Side-chain replacements in a minibinder against a sponge death domain protein

Target, a death domain-containing protein from Amphimedon queenslandica: MATNPEELKRAFDRELNITDFRLVWEKAGVLAGRWDSIGILLGISYKKLYEIESETKTARGCLQKVFDCWLSRNYDYKSHGVPTLRMLCNSIKSNSGGADLALAIEIAKEYAINLTSSGKATTSPVDTSSK

Starting binder, 94 residues: SYEAAFQFFKAVYEGIIAKLDQVIAQAQEAARNGASPARLEELGDTAFSLYVKQMLAHDDIENEELRENEELKALREEIEKKYLEVLRILEEAQ

Folding the sequences together gives this model.
Amino acid sequence: MATNPEELKRAFDRELNITDFRLVWEKAGVLAGRWDSIGILLGISYKKLYEIESETKTARGCLQKVFDCWLSRNYDYKSHGVPTLRMLCNSIKSNSGGADLALAIEIAKEYAINLTSSGKATTSPVDTSSK
Amino acid sequence: SYEAAFQFFKAVYEGIIAKLDQVIAQAQEAARNGASPARLEELGDTAFSLYVKQMLAHDDIENEELRENEELKALREEIEKKYLEVLRILEEAQ
């Protein structure tokens, strides 16, 4: 894959929002068992994480609500930073002490591919089957 | 300490550079031998992973003065240069 550094840096710092939920969930959903740690690293308050746990019966549901809060900026984003791919990748790496670095890299690769496709003025079917 | 952190990140960047040098050598060999598109893609993916590793390592530097350290900055610029060299070799091989 031939992604130039300027495109990658731009993709890493692009602000995300709720319309990016599917891409984030598709790759990071496997971290459901660590939903509270991910939430803390993304800057979601302890009070909000407690509320999520109290109202939600599954770890996967909890992580979905964490990403919903994060991508909707329902946290102190002025202090912790707006949602970006860089922020997500760093939280994944930090949660695992580096063990999930490969997952962070896979997310970066997938997002860089989607940006390249969008920049071509045609939206070909993405390589979702290339896995 | 500043010095301990400096030595740690310097070692990380130097390790990435060493691996990129291996990828450059492998890409040059692949180009000479007319390697398959799959091999070329594999080499590009390896270089991509190393470049991302450098970006995330830089984010780990907590000390703001260390982030501005000129020797570490030169190492990051060298990593980018070598990554671009891999991309150039692979593009020309296609």

The site combined a hydrophobic surface on the target (Pro5, Leu8, Phe12, Leu101, Ile105 and Ala108) with its basic residues Lys9, Arg86, Lys93 and Lys109. The binder met this surface mainly with helix 2, while helix 4 lay against the target's N-terminal end. All structures and changes in binding described here were predicted, and none was measured. Each round applied replacements to the best binder so far, called the reference.

Round 1. The replacements p.Thr46Lys and p.His58Leu left predicted binding essentially unchanged. Both positions were on helix 2, but neither made lasting contact with the target before or after. The starting design remained the reference.

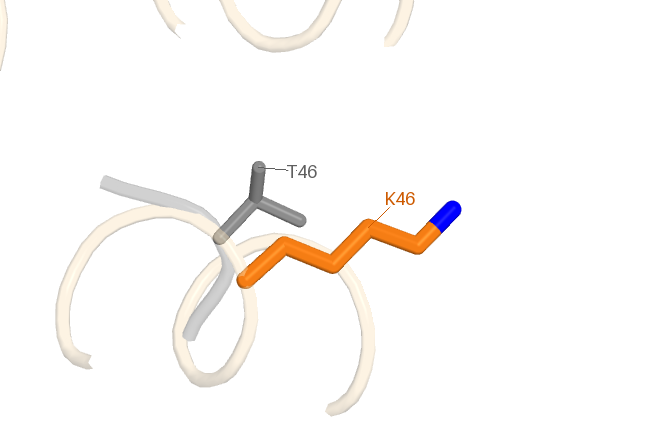
The binder's p.Thr46Lys, with no target residue near enough to draw; close-ups show old side chains in gray, new ones in orange and target residues in blue. Each close-up shows one of several predicted models, with close polar atoms joined by dashes; the text follows the consensus of the predictions, so the two can differ.

Round 2. Together, p.Phe48Tyr, p.Ser49Tyr and p.Met55Ile were predicted to impair binding. Tyr48 gained hydrogen bonds to the target backbone at Ala108 and Lys109, and Tyr49 still lay against Ile105. However, Met55 had reached the target's Leu8, Lys9 and Phe12, whereas the shorter, branched Ile55 reached only Phe12. Lost packing may have outweighed the new hydrogen bonds.

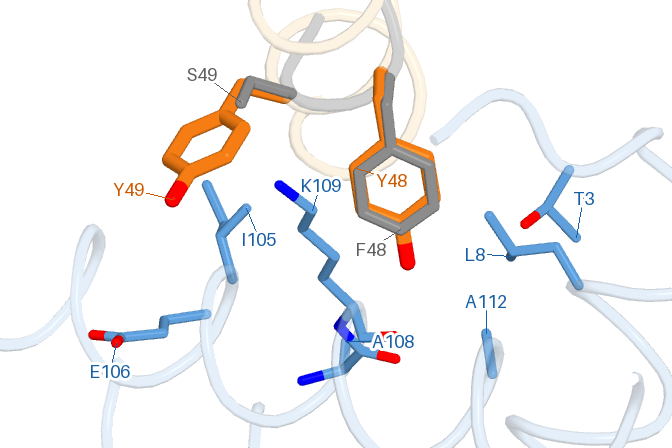
The replacements p.Phe48Tyr and p.Ser49Tyr beside the target's Leu8, Ile105, Ala108 and Lys109.

Round 3. A variant carrying p.Phe8Ala, p.Lys19Gly and p.Glu77Asp was superior by the score and became the reference. None of these residues, on the binder's helices 1 and 4, engaged the target persistently in either form. The contacts therefore offered no explanation, and no single replacement could be credited.

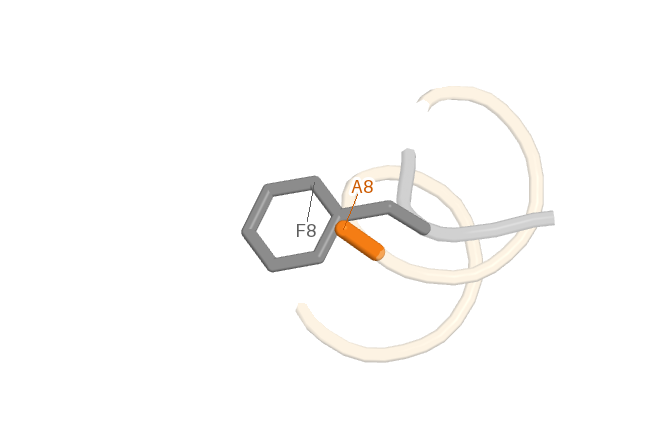
The binder's p.Phe8Ala, with no target residue close enough to appear.

Round 4. With p.Lys53Ser and p.Leu84Ile, the score hardly moved, and the reference stood. Lys53 had rested on the target's Leu101, while serine only grazed Leu101 and Ile105. Ile84 kept leucine's contact with the target's Pro5. Although the binder's Asp59 also lost its packing against Arg86, a long side chain at 53 appeared dispensable.

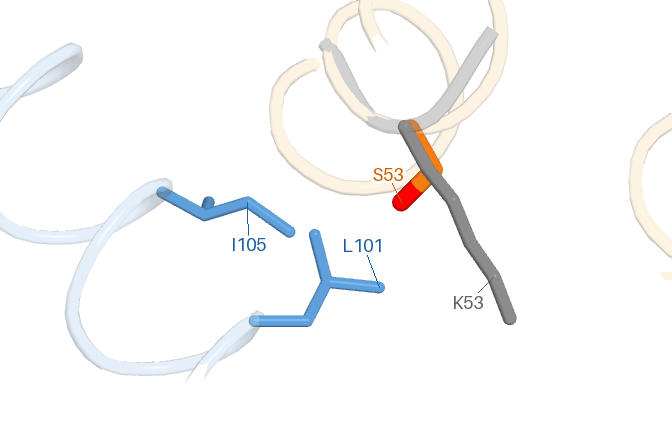
The replacement p.Lys53Ser near the target's Leu101 and Ile105.

Round 5. Combining p.Leu56Met with p.Leu87Thr gave a design predicted to bind much worse. Leu56 had nestled against the target's Phe12, Cys89 and Lys93. Methionine kept the latter two, including a backbone hydrogen bond with Lys93, but exchanged Phe12 for Leu101. Thr87 still met the target's Ala2, with less hydrophobic surface to offer. Losing the aromatic partner at 56 was a plausible cause, though not an isolated one.

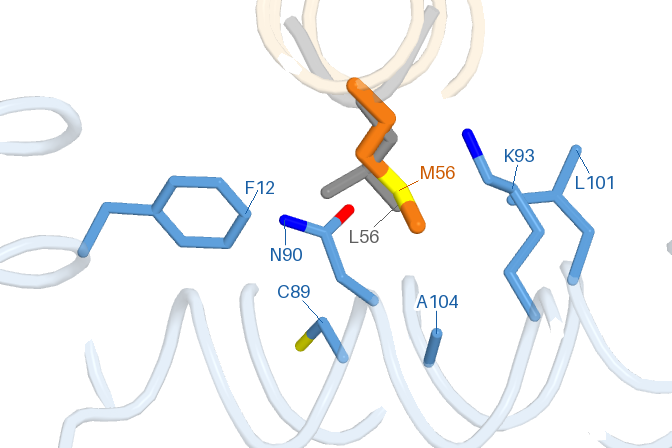
The replacement p.Leu56Met among the target's Phe12, Cys89, Lys93 and Leu101.

Round 6. The set p.Met55Gln, p.Leu56Met and p.Glu80Asn was far inferior by the score. The complex could not be modelled reliably, so the new contacts were unknown. Glutamine put a polar amide where Met55 had covered the target's Leu8 and Phe12, and asparagine removed the charge that had paired Glu80 with the target's Lys9. Either could have added to any cost of Met56.

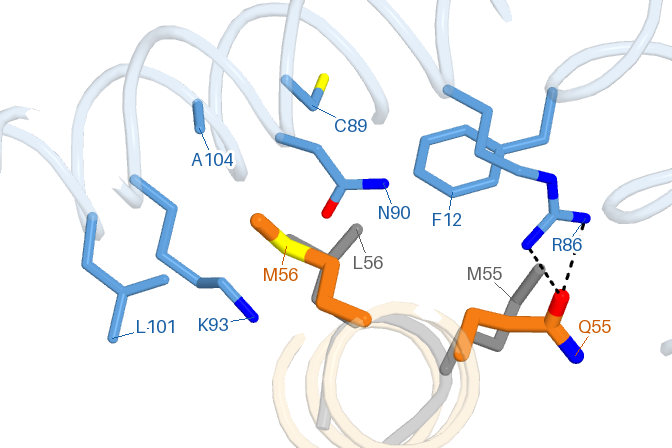
The replacements p.Leu56Met and p.Met55Gln, with the target's Phe12, Arg86, Cys89 and Lys93.

Round 7. Introducing p.Glu41Gln, p.Ala57Thr and p.Leu84Ile made no appreciable difference to predicted binding, and the reference was kept. The binder's residue 41 skimmed the target's Met1 in both forms, and Thr57 gave up only a marginal contact with Lys93. Ile84 again sat against Pro5, suggesting that this contact tolerated a change in branching.

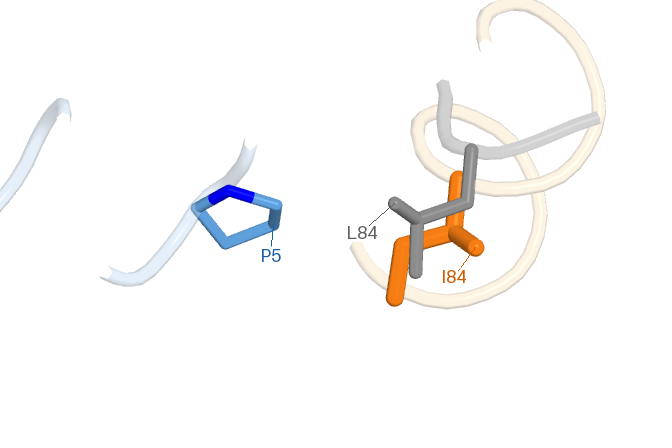
The replacement p.Leu84Ile next to the target's Pro5.

Round 8. Predicted binding fell sharply with p.Ala57Lys, p.Asp59Gln and p.Glu80Asp. No dependable binding arrangement emerged. Asp59 had formed a salt bridge with the target's Arg86 and a hydrogen bond with Asn90, and neutral glutamine could not supply the charge. Lys57 placed a positive group near the target's Lys93, while Asp80 had less reach toward Lys9. All three could have weakened the electrostatic match.

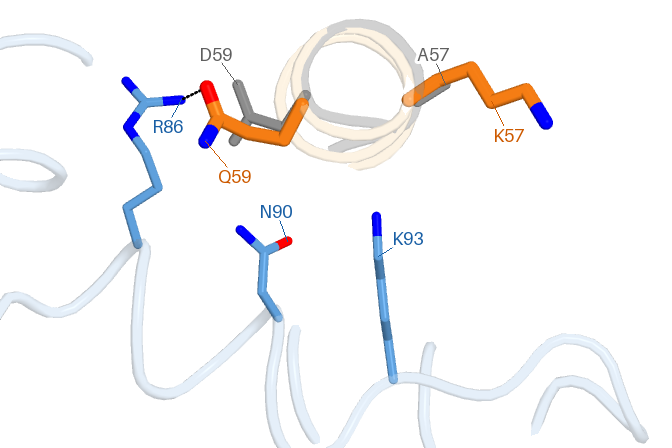
The replacements p.Asp59Gln and p.Ala57Lys, with the target's Arg86, Asn90 and Lys93.

Round 9. The pair p.Asp45Gln and p.Lys53Leu was predicted to impair binding severely. Asp45's salt bridge to the target's Lys109 gave way to glancing contacts with Met1 and Lys109, while Leu53 preserved the contact with Leu101. Since position 53 had accepted serine in round 4, the lost ion pair was the likelier cause.

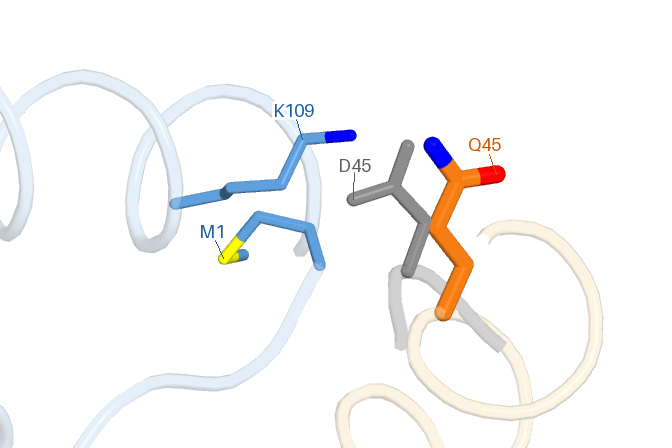
The replacement p.Asp45Gln near the target's Met1 and Lys109.

Round 10. A binder with p.Val52Lys and p.Glu80Ala was predicted to bind far worse. Its placement on the target was uncertain. Val52 had sat against the target's Ile105, a hydrophobic setting presumably ill suited to a long, charged lysine. Alanine at 80 also removed the acidic partner of the target's Lys9.

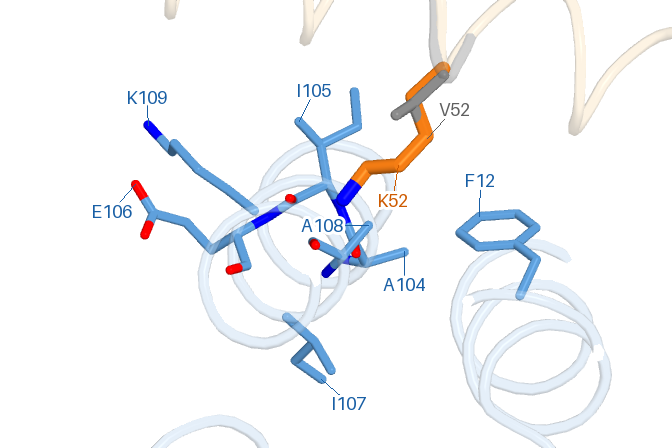
The replacement p.Val52Lys, overlaid on the earlier design's pose, near the target's Phe12, Ile105 and Ala108.

Round 11. After p.Phe48Ile and p.Leu87Trp, the design was about level by the score and was not adopted. Ile48 kept the target's Leu8 and Lys109 but traded Ala108 for Ala2, and Trp87 extended beyond Ala2 to Thr3 and Asn4. Elsewhere, the binder's Tyr51 gained Lys9, Tyr51 and Glu80 lost Pro5, and Met55 lost Leu8. Gains and losses may have cancelled, but an aromatic ring at 48 did not seem essential.

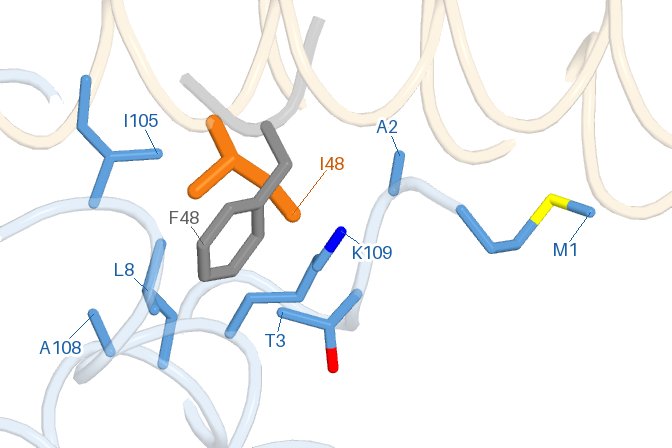
The replacement p.Phe48Ile among the target's Ala2, Leu8, Ala108 and Lys109.

Round 12. The replacements p.Ile16Tyr and p.Leu84Val were predicted to improve binding, and this variant became the reference. Position 16, on the binder's helix 1, had no sustained target contact in either form. Val84 retained Pro5, and the binder's Lys53 now reached Ile105 as well as Leu101. The smaller valine may have let the helices settle closer, but its effect was not separated from that of Tyr16.

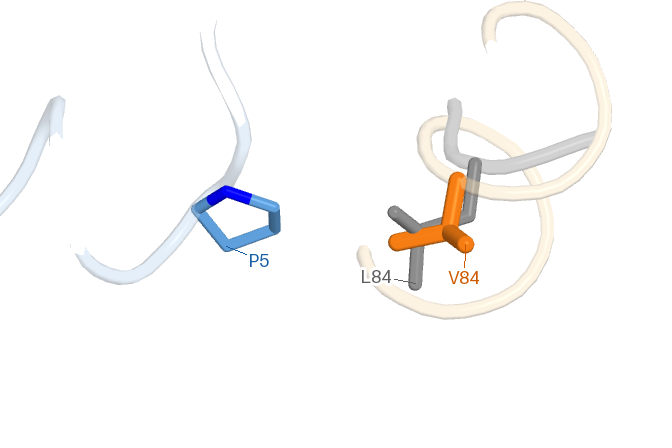
The replacement p.Leu84Val beside the target's Pro5.

Round 13. Changing three positions with p.Phe48Trp, p.Leu56Lys and p.Ala57Gly produced a design markedly inferior by the score. The model gave no trustworthy complex. Tryptophan may have crowded the space Phe48 had filled among the target's Leu8, Ile105, Ala108, Lys109 and Ala112. Lys56 introduced positive charge where leucine had met Phe12 and Lys93, and glycine could have destabilized helix 2.

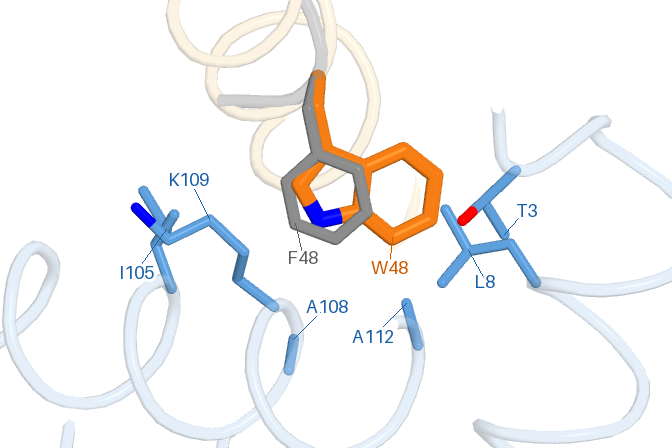
The replacement p.Phe48Trp, superposed on the earlier design's pose, with the target's Leu8, Ile105, Ala108 and Lys109.

Round 14. A large drop in predicted binding followed p.Tyr51Ala and p.Leu87Phe. Tyr51 had covered the target's Pro5 and Leu8, whereas alanine only brushed Leu8. Phe87 contacted Thr3 in place of Ala2; elsewhere, the binder's Val52 gained Phe12 and Asp59 lost packing against Arg86. Because the still larger tryptophan had been tolerated at 87 in round 11, the missing ring at 51 was the stronger suspect.

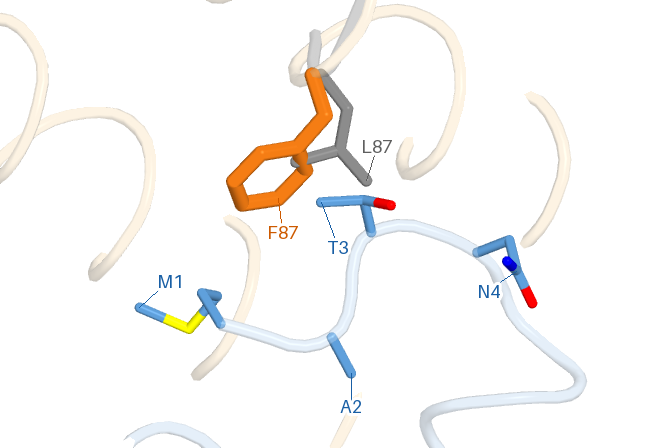
The replacement p.Leu87Phe alongside the target's Met1, Ala2, Thr3 and Asn4.

Round 15. The variant with p.Phe48Glu and p.Ser49Asp was predicted to bind considerably worse. Glu48 hydrogen-bonded to the target's Thr3, and Asp49 gained a salt bridge to Lys109 while staying against Ile105. Yet position 48 lost Leu8, Ile105, Ala108 and Ala112. The new polar contacts apparently could not repay the lost hydrophobic burial, even beside a lysine.

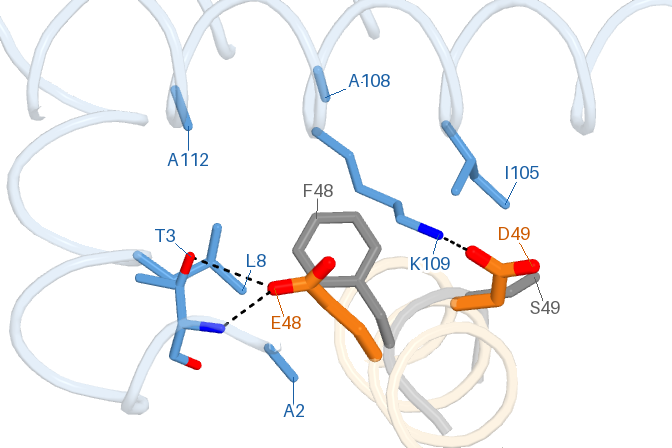
The replacements p.Phe48Glu and p.Ser49Asp, with the target's Thr3, Leu8, Ile105 and Lys109.

Round 16. In combination, p.Asp45Val and p.Asp59His were far inferior by the score. Val45 made only slight contact with the target's Lys109. His59 lay against Arg86 and hydrogen-bonded to it, but lost Asn90. Both salt bridges were gone, which supported the inference from rounds 8 and 9 that the acidic charges mattered.

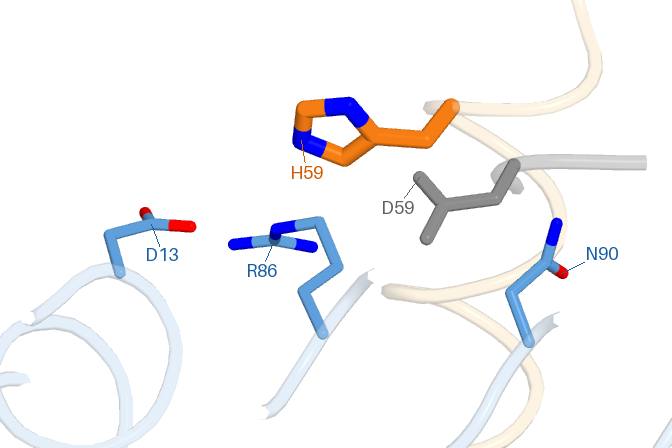
The replacement p.Asp59His near the target's Asp13, Arg86 and Asn90.

Round 17. The combination of p.Ala8Tyr, p.Tyr51Phe and p.Lys53His was predicted to bind worse. Phe51 still covered the target's Pro5 and Leu8, His53 still met Leu101 and Ile105, and the binder's residue 8 still had no regular target partner. These unchanged contacts did not account for the decline.

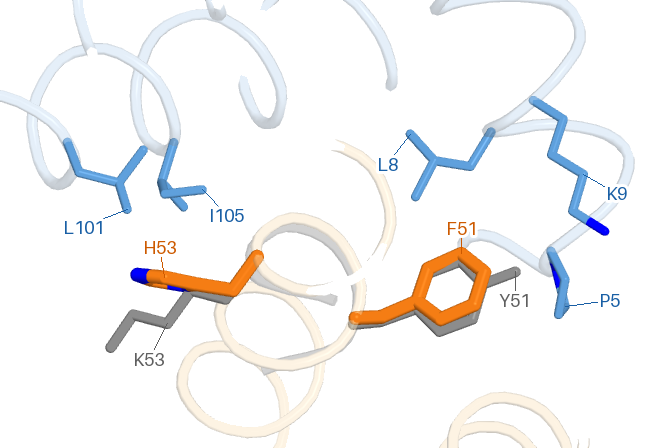
The replacements p.Tyr51Phe and p.Lys53His, with the target's Pro5, Leu8, Leu101 and Ile105.

Round 18. Pairing p.Tyr51Thr with p.Asp60Tyr was predicted to impair binding greatly. The binder could not be positioned with confidence. Threonine was probably too small to replace the ring over the target's Pro5 and Leu8, and tyrosine could not reproduce Asp60's salt bridge with the target's Lys93. Their separate costs remained unknown.

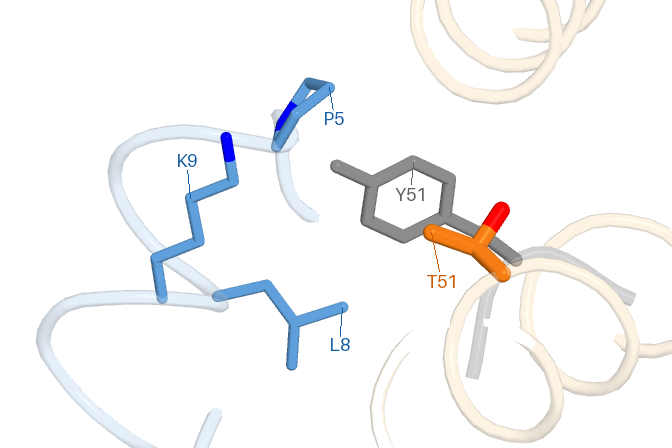
The replacement p.Tyr51Thr near the target's Pro5, Leu8 and Lys9.

Round 19. With p.Ser49Glu, p.Asp59Glu and p.Glu80Arg, the design was much inferior by the score. The modelled complex was too uncertain to assign contacts. Arg80 reversed the charge facing the target's Lys9, making repulsion plausible. Glu59 kept its charge but may have been too long for Arg86 and Asn90, and Glu49 put an acid beside the target's Ile105.

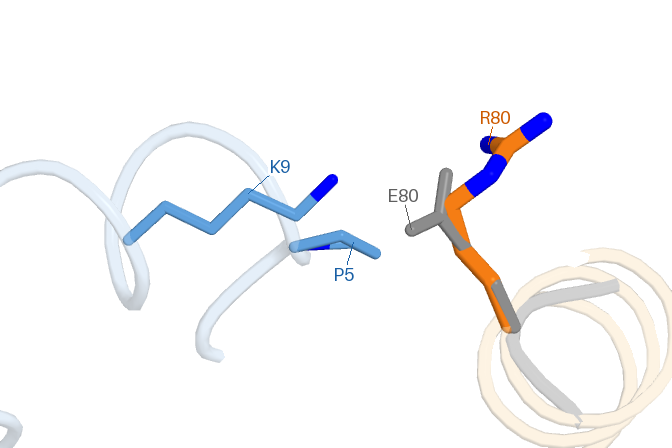
The replacement p.Glu80Arg, laid over the earlier design's pose, beside the target's Pro5 and Lys9.

The best design was the reference from round 12, carrying p.Phe8Ala, p.Ile16Tyr, p.Lys19Gly, p.Glu77Asp and p.Leu84Val. It was predicted to bind far better than the start, with a confidently modelled interface. Of its five replacements, only Val84 contacted the target, so direct contacts explained little of the gain.

Final binder: SYEAAFQAFKAVYEGYIAGLDQVIAQAQEAARNGASPARLEELGDTAFSLYVKQMLAHDDIENEELRENEELKALRDEIEKKYVEVLRILEEAQ

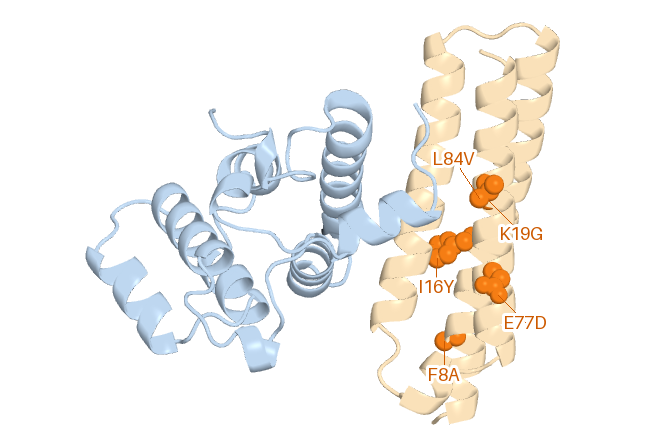
The final complex, with the target in pale blue, the binder in pale orange and side chains differing from the start as orange spheres.

For this target, the predictions favored a hydrophobic center on the binder's helix 2: phenylalanine, or perhaps isoleucine, at 48 against the target's Leu8 and its helix around Ala108; tyrosine at 51 over Pro5 and Leu8; valine at 52 on Ile105; methionine at 55 on Leu8 and Phe12; and leucine at 56 against Phe12 and Cys89. Around this center they favored acids facing the target's bases, with Asp45 to Lys109, Asp59 to Arg86, Asp60 to Lys93 and Glu80 to Lys9. On helix 4, the binder's Tyr83 hydrogen-bonded to the target backbone at Thr3, although it was never varied, and position 84 accepted leucine, isoleucine or valine against Pro5.

The predictions disfavored putting charge into the hydrophobic center, shrinking residue 51, and neutralizing or reversing those acids. Extra hydrogen bonds did not rescue variants that lost hydrophobic packing. Because every round combined replacements, each of these preferences remained an inference.